Q: The target is an ABM domain-containing protein from unclassified Chloroflexota: MGENNMVVVQNRITAPASMAERIEHGFGQHSNLNEQPGFVSFKLLKATQAPGVAEDEVLYIASTEWESMEAYEAWRSGDAFARAHSGGQGPMRATLEIFEVKVTR

The starting minibinder is: SSASERERRILEMFDEVGERLEELLRNDPNLSPEKRREYEDAYEEVMVQKLPFLSFGSPGAEEFLKRMLEFLKSQ

A: All structures and binding effects here are model predictions, and experiments might show something different.

Q: How does the binder fare with Glu44→Ala, Gln49→Tyr and Phe56→Leu, all in its second helix?

A: It ranks higher and becomes the parent, carrying all three swaps forward. Ala44 still rests against target Met19 but gives up the salt bridge to Arg22, and Tyr49 loses the hydrogen bond to target Gln29. Leu56 keeps only Phe42 from the largely hydrophobic target patch that phenylalanine filled, and its backbone bonds to target Ser31 instead of Trp75. These mostly lost contacts don't explain the gain.

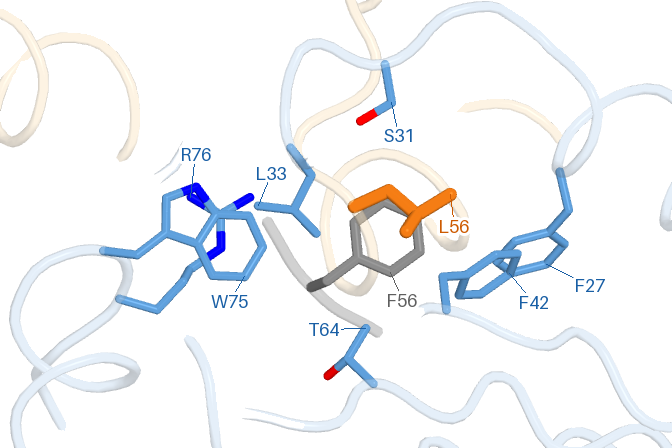
Phe56→Leu near target Phe27, Ser31, Phe42 and Trp75, with the old side chain gray, the new one orange and target residues blue. Only one of the repeated predictions is pictured each time, with dashes for its possible hydrogen bonds; the text goes by what most predictions agree on, which may be fewer bonds.

Q: What about Ala44→Ser, Lys50→Leu and Leu56→Phe?

A: This candidate ranks far lower, and the model cannot place it reliably. Serine puts a polar group beside target Met19, while Leu50 removes a charge near target Ala84. Phe56 had a defined seat in the starting design, so it is hard to blame alone.

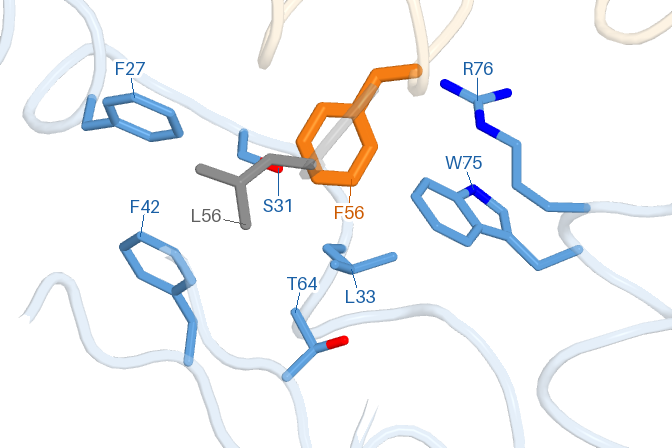
Leu56→Phe, overlaid on the parent's pose, near target Phe27, Leu33 and Phe42.

Q: And Leu11→Tyr in the first helix, with Ala44→Gly and Phe53→Tyr?

A: It ranks far lower, and the binder sits differently. Tyr11 gains a hydrogen bond to target Arg76, but Tyr53 loses phenylalanine's contact with target Phe81, and Gly44 leaves target Met19. Lost nonpolar contact may contribute, as may glycine's tendency to loosen helices.

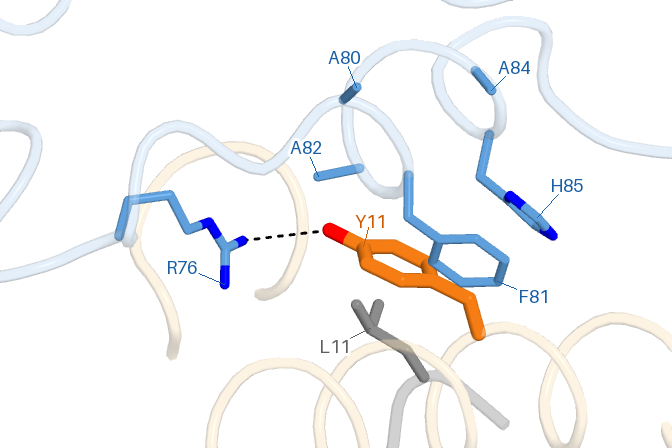
Leu11→Tyr beside target Arg76, Ala80, Phe81 and His85.

Q: What comes of Asp41→Val, Ala44→Val and Pro52→Phe?

A: The result ranks far lower, with no trustworthy placement. In the parent, Pro52 lies against target Gly26 and Phe27, where a large ring may not fit. Two valines, whose branching is unfavorable in helices, could also contribute.

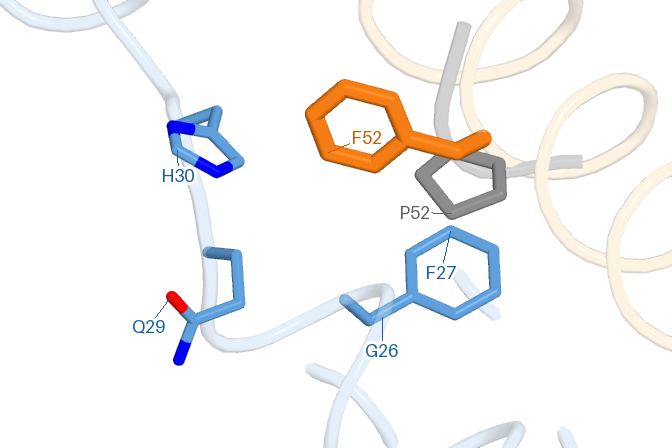
Pro52→Phe near target Gly26, Phe27 and Gln29.

Q: How do Tyr43→Phe, Lys50→Gln and Leu51→Ile do?

A: Together they rank far lower, and the binding mode becomes uncertain. Tyr43 and Lys50 only graze the target in the parent, whereas Leu51 nestles against target Ile13 and Phe27. Isoleucine branches closer to the backbone and may fit poorly there, though no swap is isolated.

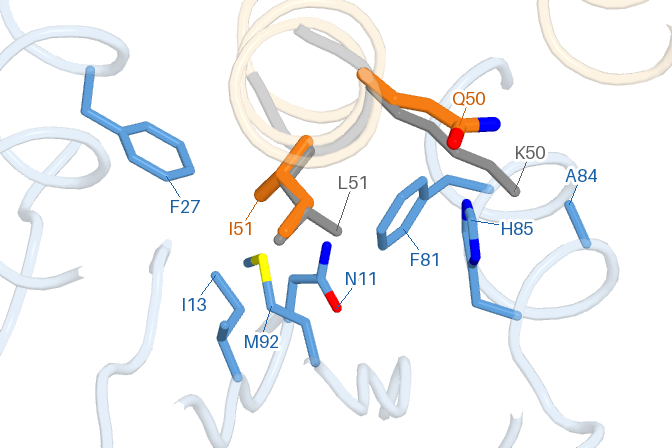
Leu51→Ile and Lys50→Gln near target Ile13, Phe27 and Ala84.

Q: What happens with Glu7→Asp, Lys50→Glu and Leu56→Tyr?

A: The candidate ranks far lower. The binder moves, and the shorter Asp7 trades a salt bridge with target Arg76 for a hydrogen bond to the target's Ser77 backbone. Glu50 reverses a charge and finds no lasting partner. Tyr56 contacts target Phe27, Leu33, Phe42 and Thr64, as the original phenylalanine did, so filling that patch does not guarantee a gain.

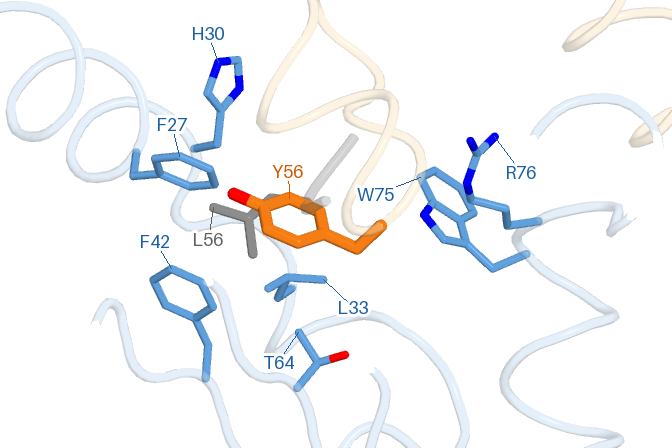
Leu56→Tyr among target Phe27, Leu33, Phe42 and Thr64.

Q: And Asp41→Asn, Ala44→Gly and Ser55→Gln?

A: That combination ranks lower. Gln55 reaches into the target's sheet, hydrogen bonding to Asn11 and the Ala62 backbone, but drops serine's contact with target Phe27. Asn41 drifts from target Arg22, and Gly44 only brushes target Met19. The new bonds seem not to offset the other changes.

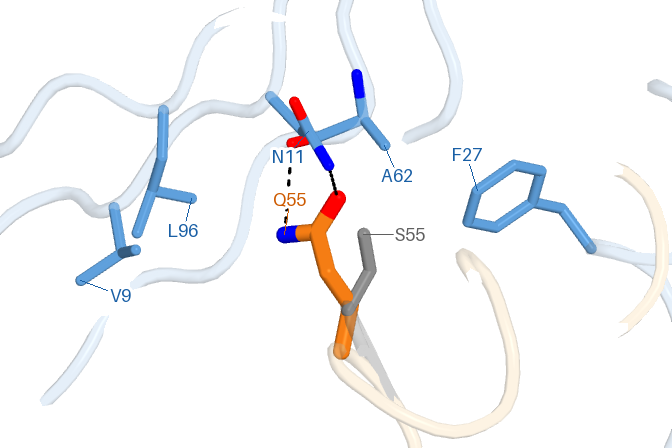
Ser55→Gln near target Asn11, Phe27 and Ala62.

Q: What does Gly57→Leu do alone, in the loop after the second helix?

A: It ranks far lower. Leucine leans on target Trp75, which glycine scarcely reached, but the binder is displaced and its Leu54 loses target Ala84. The turn probably needs glycine's small size or backbone freedom.

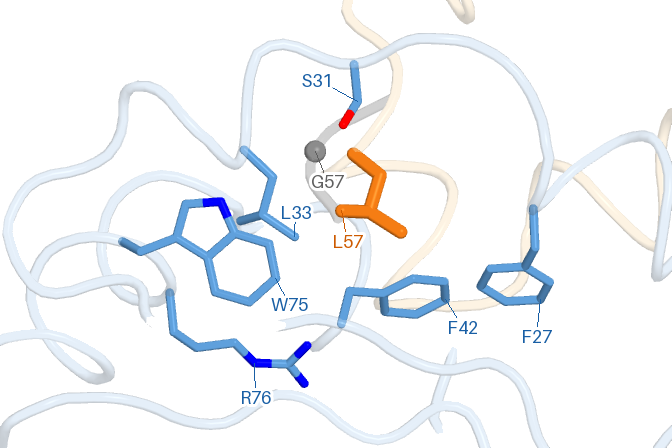
Gly57→Leu near target Trp75 and Arg76.

Q: What about Arg26→His, in the first helix?

A: It ranks about level with the parent and is not kept. Neither side chain holds a consistent contact with the target, which may explain the indifference.

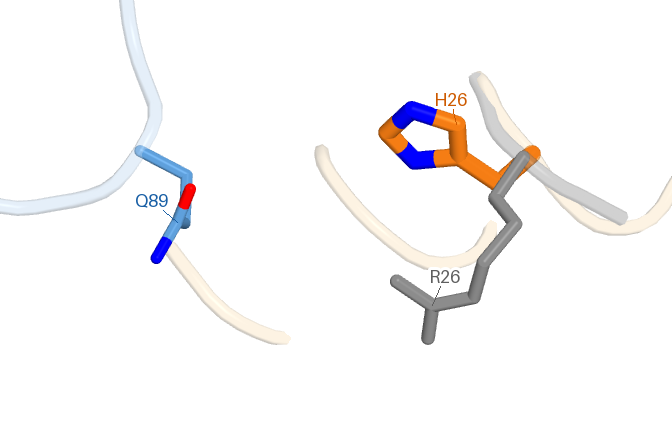
Arg26→His, shown with target Gln89.

Q: And Leu54→Phe?

A: This swap ranks far lower. Leu54 fits against target Phe81, Ala84 and His85 while its backbone bonds to target Arg76. Phenylalanine loses all of these, making a backbone bond to target Arg83 in an altered pose. The ring is probably too bulky for leucine's seat.

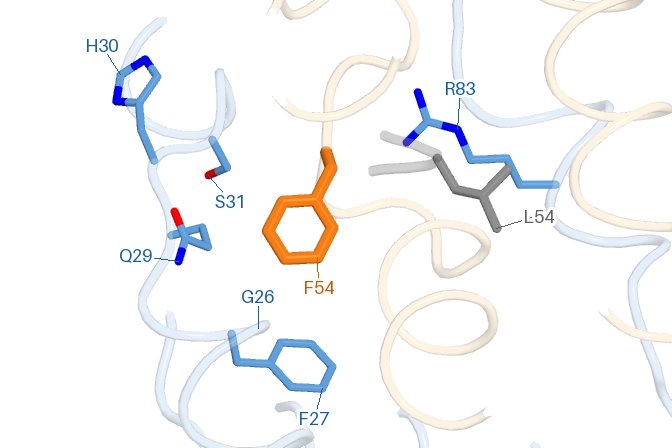
Leu54→Phe, with the old binder overlaid on the new pose, near target Phe27, His30 and Arg83.

Q: Where do Glu7→Asp, Leu11→Asp and Lys50→Gln land?

A: They rank far lower, without a dependable pose. Asp11 puts a charge where leucine met the nonpolar target residues Ala80 and Phe81, and Asp7 shortens the reach toward target Arg76. Either could hurt, as could losing Lys50.

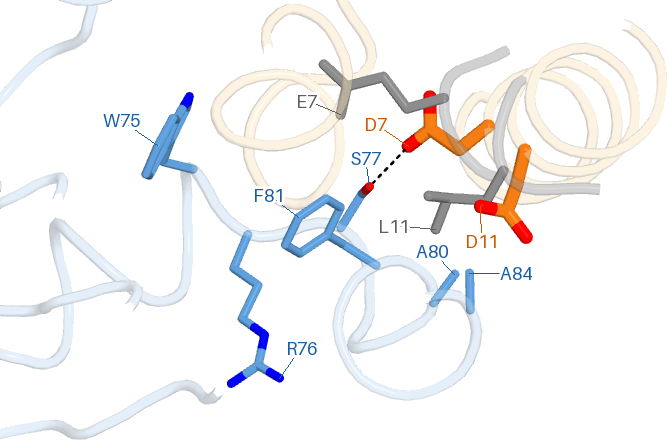
Leu11→Asp and Glu7→Asp near target Arg76, Ala80 and Phe81.

Q: How about Ser55→Phe?

A: It ranks lower. The ring spreads across the target's sheet, including Val9, Asn11, Ala62 and Leu96, while still touching Phe27. The added contact doesn't account for the drop; as with glutamine, a larger side chain may crowd this spot.

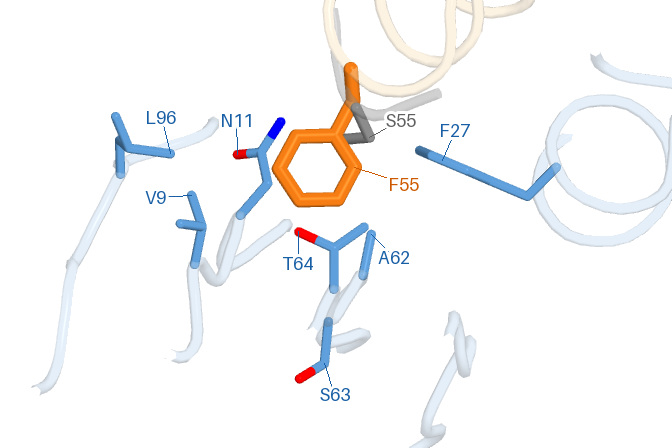
Ser55→Phe among target Val9, Asn11, Phe27 and Ala62.

Q: What does Pro59→Asp do in the binder's loop?

A: It ranks higher, so Asp59 joins the parent. It keeps proline's contact with target His30 and adds a hydrogen bond between their backbones. Binder Tyr49, Ser58 and Gly60 also engage target Gln29. Proline lacks a backbone NH and restricts the chain, so replacing it plausibly lets the loop settle against the target.

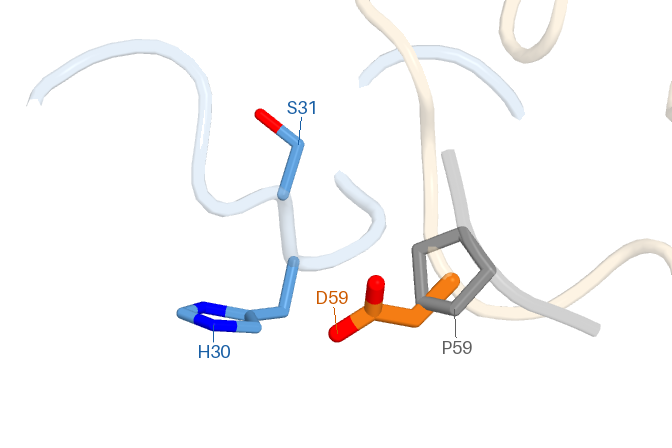
Pro59→Asp beside target His30 and Ser31.

Q: And Glu7→Gln, Met47→Ala, Leu51→Gln and Pro52→Val?

A: This candidate ranks higher, and all four swaps pass into the parent. Gln7 holds target Arg76 by a hydrogen bond instead of a salt bridge. Ala47 retains target Met92, and Val52 retains target Gly26 and Phe27. Gln51 stays against target Ile13 and Phe27 while adding a hydrogen bond to Asn11, which may suit this partly polar site. The binder also repositions, its Phe14 bonding to target Gln89 and its Leu11 leaving target Ala80 and Phe81. The credit cannot be divided.

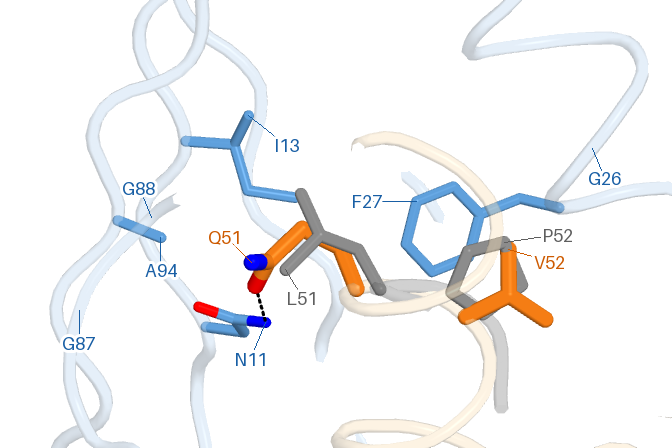
Leu51→Gln and Pro52→Val near target Asn11, Ile13, Gly26 and Phe27.

Q: What follows from Asp15→Glu, Glu45→Asp and Asp59→Arg?

A: The ranking hardly moves, and the parent stays. Glu15 remains peripheral, while Asp45 gains a salt bridge to target Arg22. In this parent, Asp59 hydrogen bonds to target Asn32, and arginine does the same, suggesting that the charge matters little.

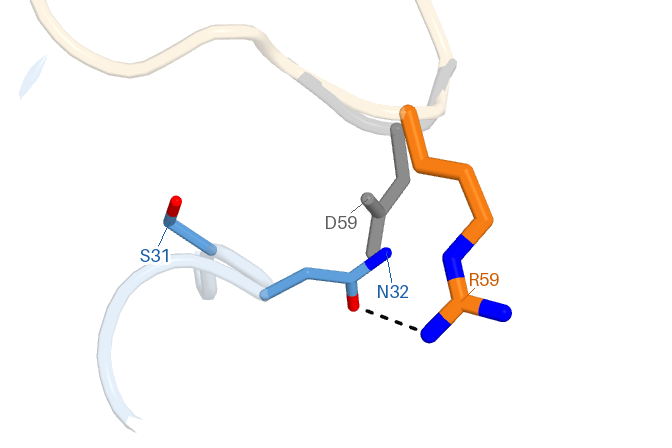
Asp59→Arg beside target Ser31 and Asn32.

Q: And Glu40→Thr, Tyr43→Leu, Ser55→Thr and Asp59→Gly?

A: They rank about even with the parent and are not adopted. Position 40 stays clear of the target, Leu43 touches target Gly90 without tyrosine's hydrogen bond, and Gly59 releases target Asn32. Thr55 exchanges a bond to target Asn11 for contact with Phe42 and Ala62. Those bonds may be dispensable, or gains and losses may cancel.

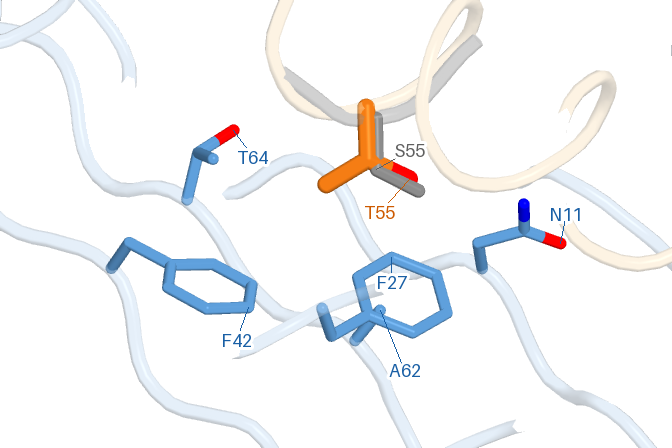
Ser55→Thr near target Asn11, Phe27, Phe42 and Ala62.

Q: Which design is best overall?

A: The one combining Glu7→Gln, Glu44→Ala, Met47→Ala, Gln49→Tyr, Leu51→Gln, Pro52→Val, Phe56→Leu and Pro59→Asp. It ranks far higher than the start, with a confidently predicted interface: SSASERQRRILEMFDEVGERLEELLRNDPNLSPEKRREYEDAYAEVAVYKQVFLSLGSDGAEEFLKRMLEFLKSQ

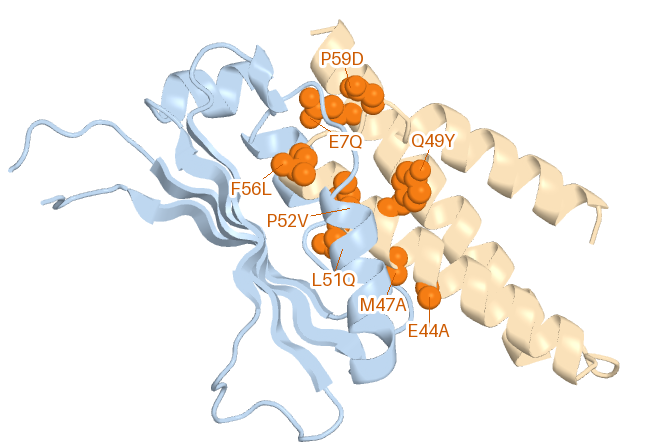
The whole final complex, with the target pale blue, the binder pale orange and side chains that differ from the start as orange spheres.

Q: What does this target want from a binder?

A: The predictions favor an interface carried by the second helix, with modest nonpolar side chains: Ala44, Ala47, Val48 and Val52 against the target's Met19, Met92, Ile23 and Phe27, respectively, and Leu56 against its Leu33 and Phe42. Binder Gln51 and Ser55 supply hydrogen bonds to target Asn11, while Gln7 and the backbones of Phe53 and Leu54 hold target Arg76. Many of these residues arrived together or were never varied, so their individual worth is uncertain.

The single swaps give the firmest guidance. The predictions favor a small residue at binder position 55, leucine over phenylalanine at 54, glycine over leucine at 57, and aspartate over proline at 59, where other non-proline residues also seem tolerated. They argue against adding bulk at 54, 55 or 57, even when it brings new contacts. Every candidate replacing Lys50 also ranks far lower, though always with other swaps, so it is safer left alone.